Target, a DUF1439 domain-containing protein from Aeromonadales: MKSILFLILFGVSTALSAQTLTLTEQQLNRQLATQLGRDFPVSLGDWLKAGVRIEDVQVALGRQEADKARVFGRGLVTLEQGGVRHDWDISGDFSARPRFDSGEGALYLDEFELLGYHLNNSDAGPQAGFMLPLLLQSLADYLSRYPVYRLNEQDPLQQRLKNGTLSLSISPGQLTLEGLE

Starting minibinder, 68 residues: SSLEEMLANLITILYIIFLVLFAIALAAEEEEEEGDEEEFFRRLLKIFIKIVKKVREKMQRREEEREN

Structure prediction before any mutation:
């Protein structure tokens, strides 16, 4: 009887020693599918008016390269700038290495990269101007230095995440958070 | 479920912002607006930063409204 009680206590202790949350790419893609067909207006003063309808957006975790997430999809973009209107049907494929800083409670994206794109409403093949590469270089640098999300300290649930030694990792098909308290 | 929704929303918003920035870059190349490349980048980066700030503020307001 003493040996059985001992084994049960050890089993319970190991189960409660560290909390791990695993999110699969399938779970994330199911949530992403709820965003399809919605219109997202974006405006910055009178200078820029844009609208995006997401036709497809999906994520692949650790499939192309370990520790990296890939996001790919298609969007209908309307852009009005300086009285000139553009309508583009853009397929874009991007990757980045997510990094969570537990001390700041902040999420960064390292090694941001455009893997490819296609203008679906254009007969011309891909054209590489120099504005797009310059944008991509500036964006990659910015994303590695400024967080894309910061935990809300006024939210009790999110505050508990900041108080732990939370770490984020990616492996094939899944994202794992360890150190949840 | 809450974390899944938060990450999915973040991914969607980032993808939207990137498509808008991508479209702005395409428009700039079409107009051949070359005079000051550094000025063009500063302008695009400011737009990105403003959009990210608006998204963060909107998420915080949603959390406050849920408490009411």
């Amino acid at each position: 009887m003493k040996s059985i009680l001992f084994l049960i206590l050890f089993g319970v202790s190991t189960a409660l020693s560290a909390q791990t949350l695993t999110l699969t790419e399938q779970q994330l893609n199911r949530q992403l599918a709820t965003q399809l067909g919605r219109d997202f207006p974006v405006s910055l003063g009178d200078w820029l008016k844009a609208g995006v309808r997401i036709e497809d957006v999906q994520v692949a975790l650790g499939r192309q390269e370990a520790d990296k997430a890939r996001v790919f999809g298609r969007g209908l973009v309307t852009l009005e700038q300086g009285g000139v209107r553009h309508d583009w049907d853009i397929s874009g494929d991007f990757s980045a290495r997510p990094r969570f800083d537990s001390g700041e409670g902040a999420l960064y994206l390292d090694e941001f990269e455009l893997l490819g794109y296609h203008l679906n409403n254009s007969d011309a093949g891909p054209q590489a101007g120099f504005m797009l590469p310059l944008l991509l270089q500036s964006l990659a640098d910015y994303l590695s230095r400024y967080p894309v999300y910061r935990l809300n300290e006024q939210d009790p649930l999110q505050q508990r995440l900041k108080n732990g030694t939370l770490s984020l990792s990616i492996s094939p098909g899944q994202l794992t958070l360890e150190g949840l308290e | 479920s809450s974390l899944e929704e938060m990450l999915a929303n973040l991914i969607t918003i980032l993808y939207i912002i990137f498509l808008v920035l991508f479209a702005i870059a395409l428009a700039a190349e079409e107009e051949e607006e070359e005079g000051d490349e550094e000025e063009f980048f500063r302008r695009l980066l400011k737009i990105f930063i403003k959009i990210v700030k608006k998204v963060r503020e909107k998420m915080q307001r949603r959390e406050e409204e849920r408490e009411n």

The site is a largely hydrophobic groove between the target's strands and helices. Binder helix 1 runs along it, from target L23 and L28, past V71 and F94, to W88. Helix 2 lies against target L44 and the helical stretch from M131 to Y142. All structures and binding effects here come from computation, not experiment. Each round modifies the reference, the best design so far.

## Round 1

The affinity of the Y15F, I24L, E37K, R56L variant is estimated to be higher than that of the starting design. F15 gives up hydrogen bonds to the backbone of target G73 and G92 but stays against target I54, V57 and V71. L24 keeps the same partners, while K37 loses contact with target F130. L56 trades a hydrogen bond to the target P147 backbone for nonpolar packing on target V148, a possible source of the gain. All four carry forward in the new reference.

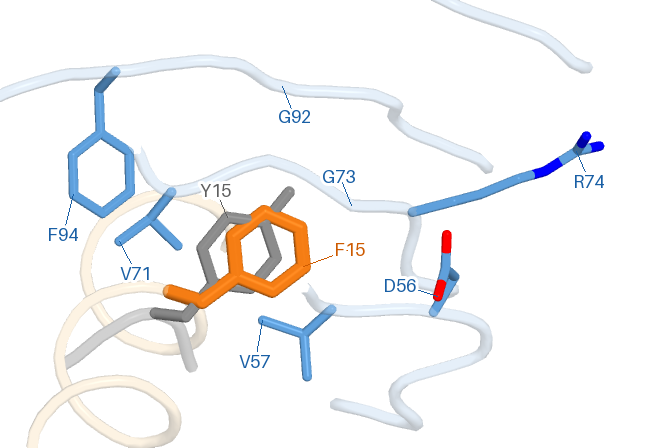
Y15F near target V57, V71 and G73, with the old side chain gray, the new one orange and target residues blue. Here and below, any dashes link polar atoms that lie close in one sampled model; the text goes by what most predictions agree on, which may be fewer bonds.

## Round 2

After A8F and I17G, the binder is predicted to show a large loss in affinity. F8 adds target Q35 to the alanine's contacts, while G17 loses the packing on target L139. Glycine both removes a hydrophobic contact and tends to destabilize a helix, although the bulk of F8 may also contribute.

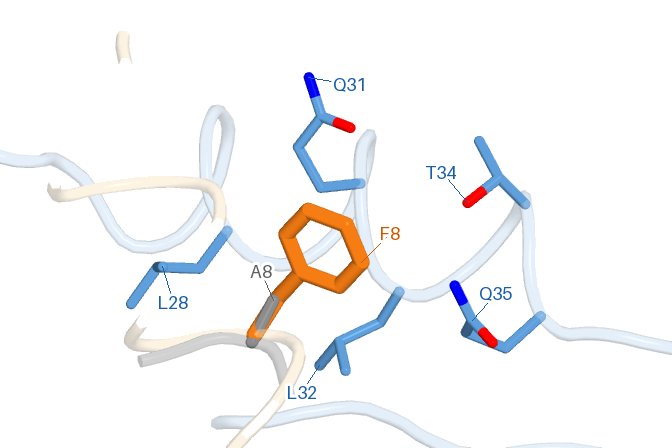
A8F beside target Q31, L32 and Q35.

## Round 3

With A8L, F15L, E30P and L45I, the modelled binder may well bind less avidly. L8 reaches target L28, but L15 loses target V71 and R74, and I45 only grazes the target. P30 removes a hydrogen bond to target H86 and puts proline in a helix. Any of these losses could outweigh the added contact.

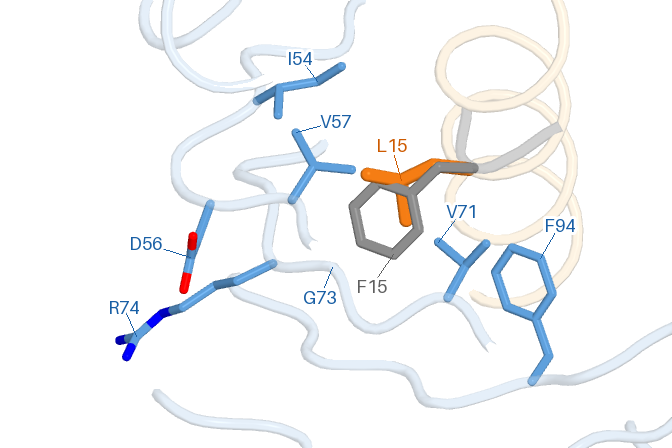
F15L among target I54, V57 and V71.

## Round 4

F15R and F22L likely make a much looser binder, by prediction, and the pose changes. R15 leaves the pocket at target V57 and V71 and hydrogen-bonds to the target R38 backbone. L22 keeps target I90 but exchanges Y117 and L132 for V77 and W88. The cost of burying a charge in a nonpolar pocket plausibly drives the rearrangement.

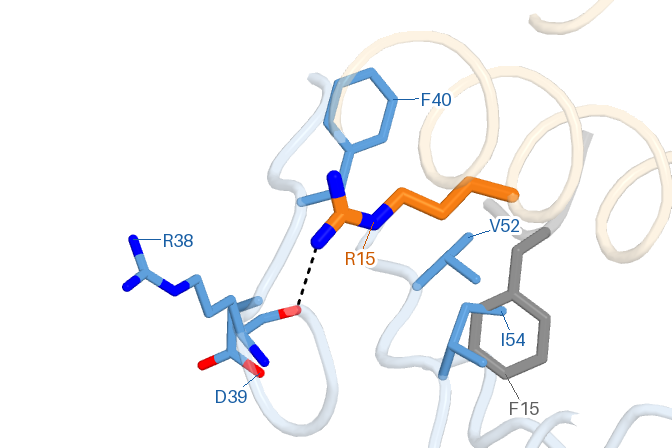
F15R near target R38, F40 and I54, with the old binder laid onto the new pose.

## Round 5

M6I and L21V make for a binder of essentially unchanged predicted affinity, and the reference stays. I6 rests on target Y149 as the methionine did. V21 keeps target L135 but no longer reaches L136 or L139, which suggests that those contacts are dispensable at this position.

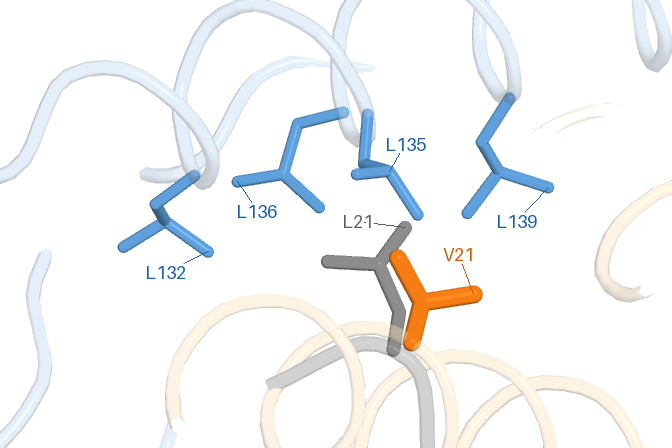
L21V facing target L135, L136 and L139.

## Round 6

The N9Y, L24Y variant's affinity is estimated to be lower than that of the reference. Position 9 makes only glancing contact with target Q35 either way. Y24 keeps target L48 but swaps L79 for the polar Q81, and binder I17 and L21 lose contacts with the target helix. The ring may be too large for this spot.

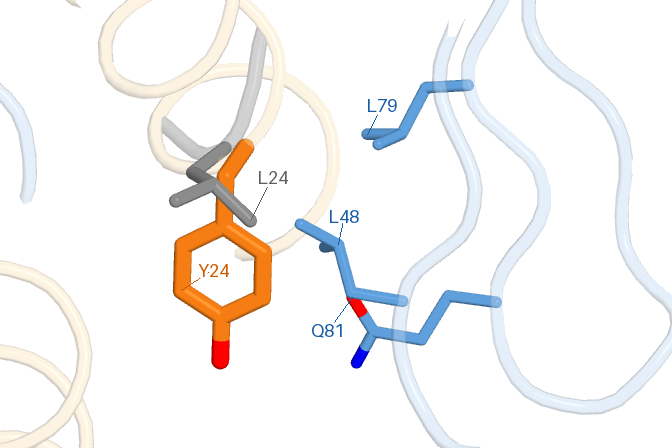
L24Y near target L48, L79 and Q81.

## Round 7

After L10I, F22V, A27I and K58R, the binder is expected to match the reference in affinity, and none is kept. I10 adds target Y149, I27 settles against target L79, H86 and W88, and R58 makes no lasting contact. V22 loses target L132 but holds I90 and Y117. Position 22 appears not to need a ring, though gains elsewhere could mask a cost.

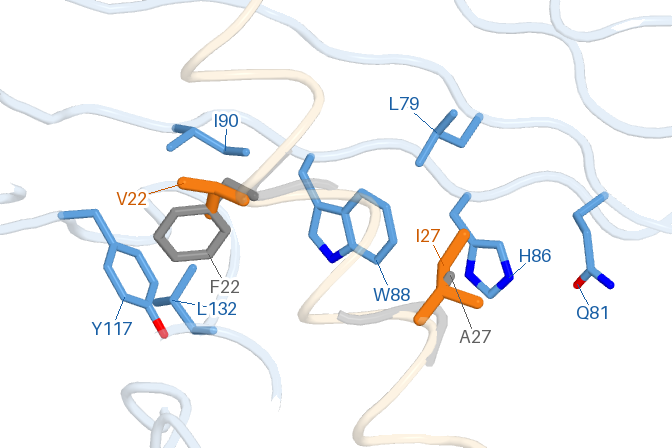
F22V and A27I near target H86, W88, I90 and Y117.

## Round 8

With I16L, A25I, F41Y and E64Q, the binder is predicted to bind less avidly. L16 loses target I54, and I25 shifts from target M131 toward L135. Y41 and Q64 keep their partners, although Y41 brings a hydroxyl to a nonpolar patch. Binder I17 also loses target L139, so the larger residue at 25 may be disturbing the fit.

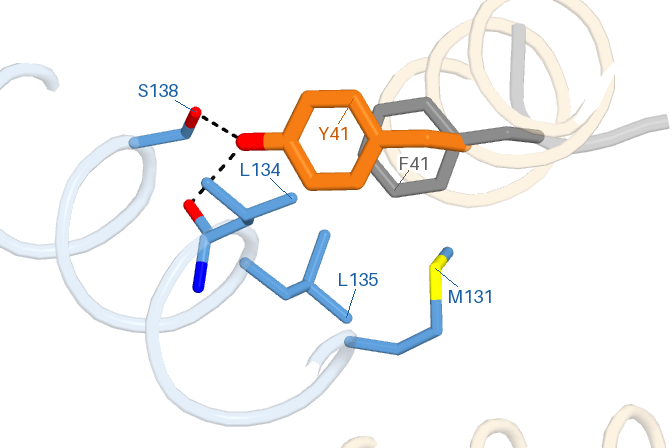
F41Y against target M131, L134 and L135.

## Round 9

L19N and F22K likely make the modelled binder looser than the reference. N19 keeps target V77 and adds V52 but loses G75 and I90. K22 still lies along target I90 and Y117, without reaching L132. An amide and a charge now sit against hydrophobic strand residues, probably shedding water without gaining hydrogen bonds in return.

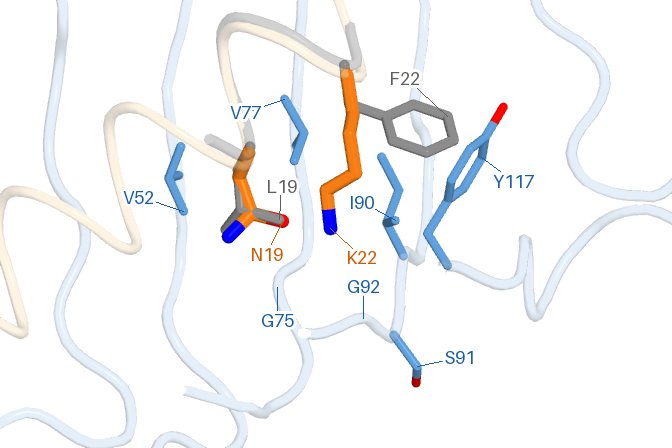
F22K and L19N near target V77, I90 and Y117.

## Round 10

L7R, E30T, F41L and I47M make for a far worse binder in the prediction. R7 places a charge against target L23 and L28, a likely penalty. T30 loses the hydrogen bond to target H86, L41 loses target L135, and M47 keeps the same partners. Their separate effects cannot be resolved.

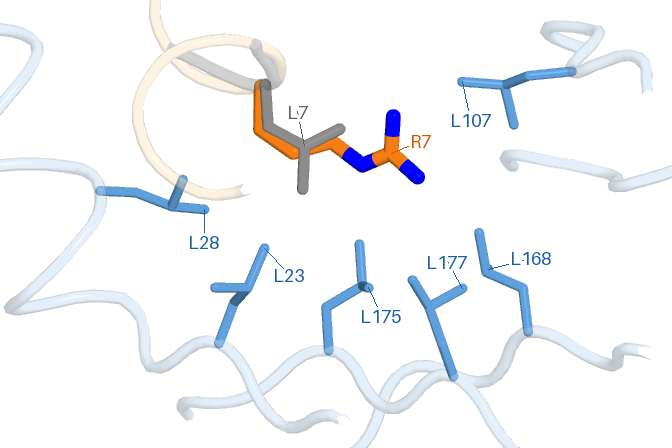
L7R among target L23, L28 and L175.

## Round 11

The I13T, F22I variant's affinity is estimated to be far higher than that of the reference. Neither residue at 13 has a stable target contact. I22 retains target I90 and Y117 and loses L132, while binder F15, F18 and F41 each gain a neighbor. A compact side chain at 22 may let the helix seat better, but valine made the same contacts in round 7 without a net gain, so the contacts do not explain the size of this effect. Both substitutions join the reference.

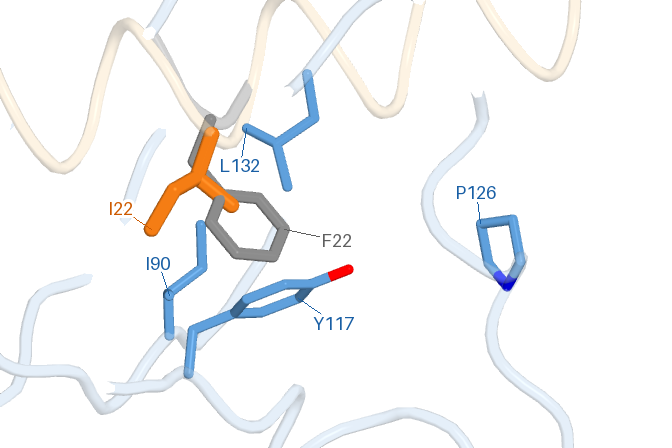
F22I near target I90, Y117 and L132.

## Round 12

After L7F, A8G, I17V and E64M, the binder shows a predicted loss in affinity. F7 leaves target L28 for L23, L168 and L175, and G8 nearly loses target Q31 and L32. V17 and M64 keep their partners. Displaced packing at 7 and a helix-weakening glycine at 8 are both plausible causes.

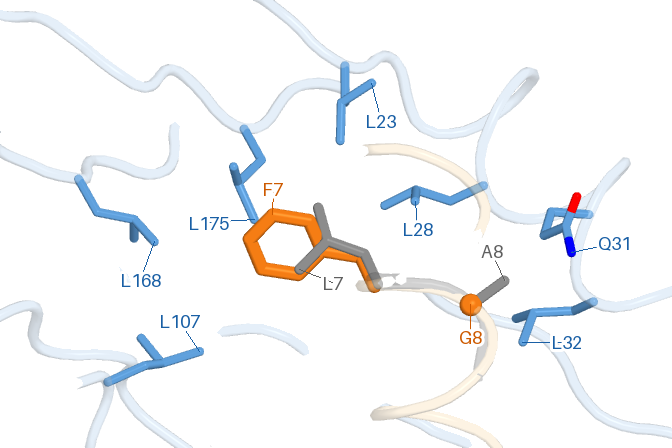
L7F and A8G near target L23, L28, Q31 and L32.

## Round 13

With A28G, L45I, K54P and L56R, the binder is expected to bind much less avidly. G28 and R56 keep only marginal contacts, and I45 moves from target M131, L134 and L135 to S138. P54 removes a hydrogen bond to the target S43 backbone and probably distorts helix 2, which would compound the lost packing.

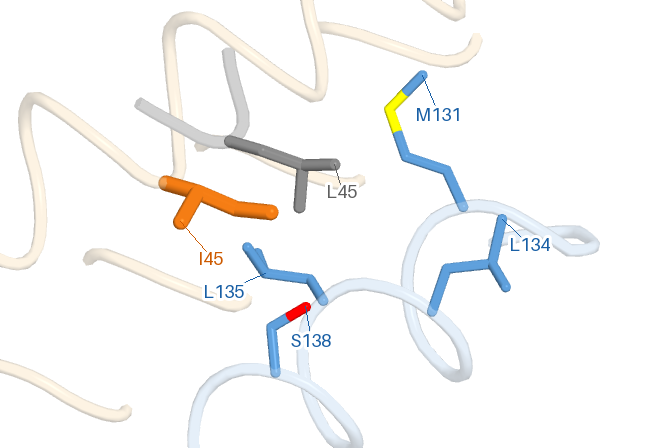
L45I beside target M131, L134, L135 and S138.

## Round 14

F15Y, L21A, L45E and E67N likely make a tighter binder, by prediction. Y15 hydrogen-bonds to the backbone of target G73, R74 and G92, and E45 trades hydrophobic packing for a hydrogen bond to target S138. A21 withdraws to light contact with the target helix. N67 gives up hydrogen bonds but removes a negative charge near target D155, which now bonds to binder S2. No single cause is isolated, and all four enter the reference.

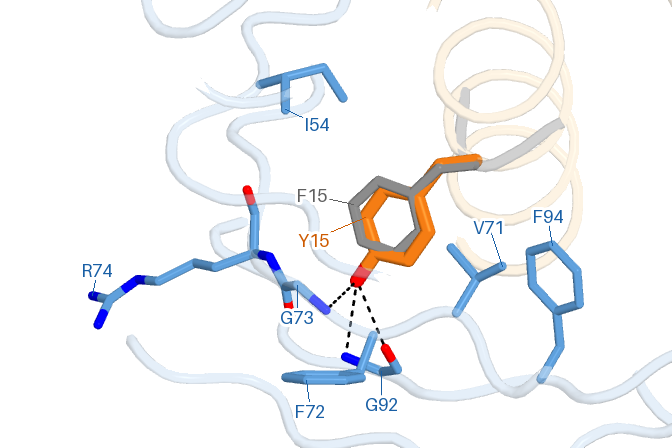
F15Y near target G73, R74, G92 and F94.

## Round 15

K58R and E64D make for about the same predicted affinity, and the reference stays. R58 gains a hydrogen bond to the target P41 backbone, while position 64 still just brushes target N152. The new bond may be worth little at the rim, where water competes for it.

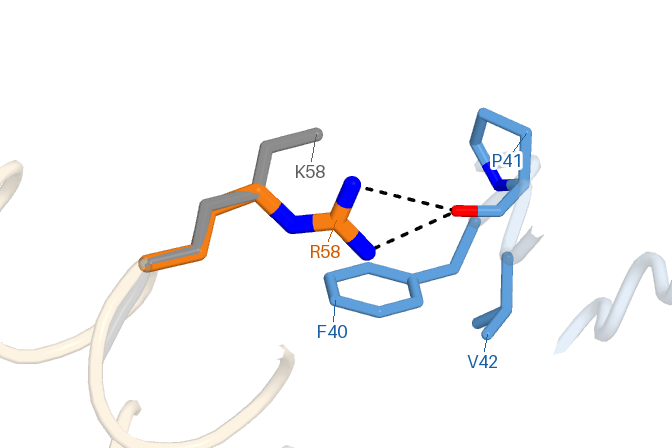
K58R beside target F40, P41 and V42.

## Round 16

The Y15F, A27I, G35E, V55L variant's affinity is estimated to be close to that of the reference, which is retained. F15 loses the backbone hydrogen bonds but stays in its pocket and picks up target I54. I27 adds target L79 and H86, while binder E30 loses its bond to H86. E35 is away from the target, and L55 still meets target V42. Gains and losses may cancel.

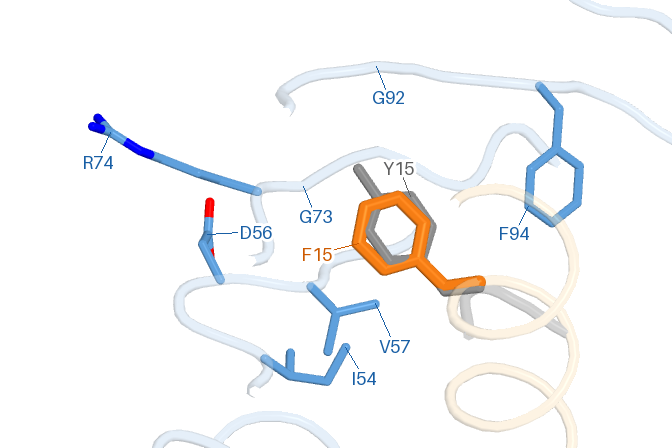
Y15F among target I54, V57, G73 and G92.

## Round 17

After Y15F and K58R, the binder shows computed parity with the reference, and neither is kept. F15 again exchanges hydrogen bonds for contact with target I54, and R58 again bonds to the target P41 backbone. Since K58R was also part of the neutral round 15, the hydroxyl at 15 seems to add little, perhaps only repaying the cost of its burial.

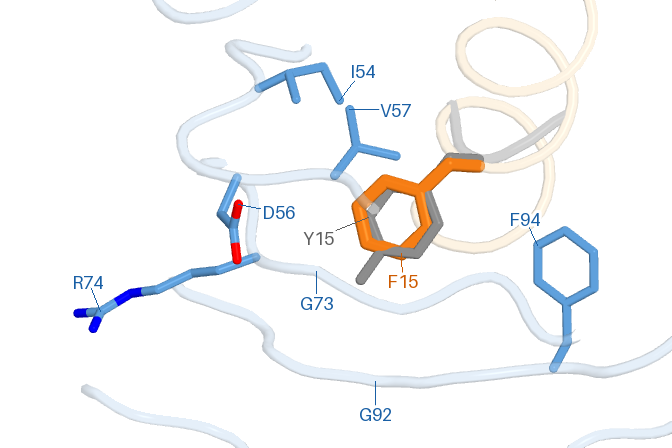
Y15F near target I54, G73, R74 and G92.

## Round 18

With I16M, L24V, F40K and I47V, the modelled binder may well bind just as before, and the reference stands. M16 exchanges target I54 for V42, and V24 keeps target L79 and adds L135. Binder K40 still lies on target M131, presumably through its aliphatic stem, and V47 keeps target L44 and W47. These positions appear to tolerate changes that preserve nonpolar contact.

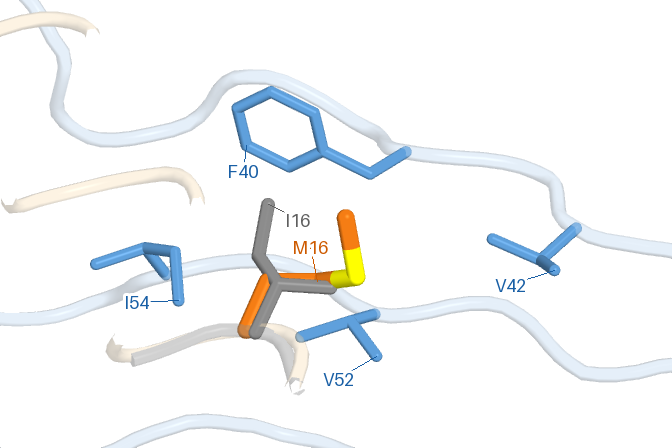
I16M near target F40, V42, V52 and I54.

## What the target favors

The best design is that of round 14, with far higher predicted affinity than the start. It carries I13T, L21A, F22I, I24L, E37K, L45E, R56L and E67N, with tyrosine restored at 15.

Final sequence: SSLEEMLANLITTLYIIFLVAIALALAAEEEEEEGDKEEFFRRLEKIFIKIVKKVLEKMQRREEERNN

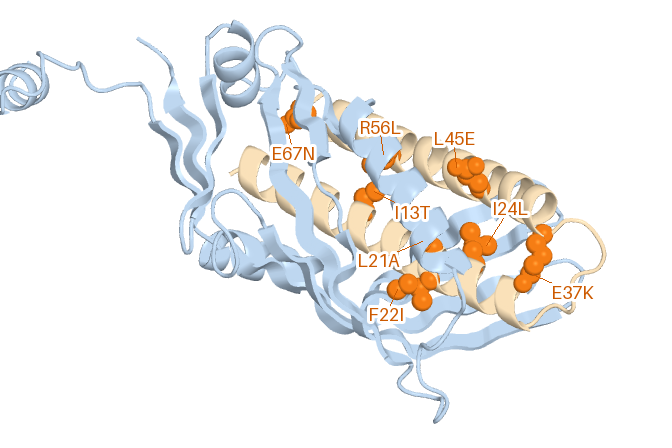
The final complex, with the target pale blue, the binder pale orange and side chains that differ from the start as orange spheres.

The predictions favor a hydrophobic face along binder helix 1, though every inference rests on combined substitutions. Position 15 suits an aromatic ring, phenylalanine or tyrosine, against target V57, V71 and G73. Positions 7 and 19 suit leucine, 17 an aliphatic residue reaching target L139, and 22 a compact branched residue, preferably isoleucine, on target I90 and Y117. Alanine serves at 8 and 25, and position 21 can be small.

On helix 2, the favored designs keep F41 and F48 against the target helix around L135, and L56 on target V148. Polar residues fit at the edges, with binder E30, E45 and K54 bonding to target H86, S138 and the S43 backbone. The predictions disfavor designs with charged or polar replacements at 7, 19 or 22, arginine at 15, tyrosine at 24, or glycine or proline introduced into either helix.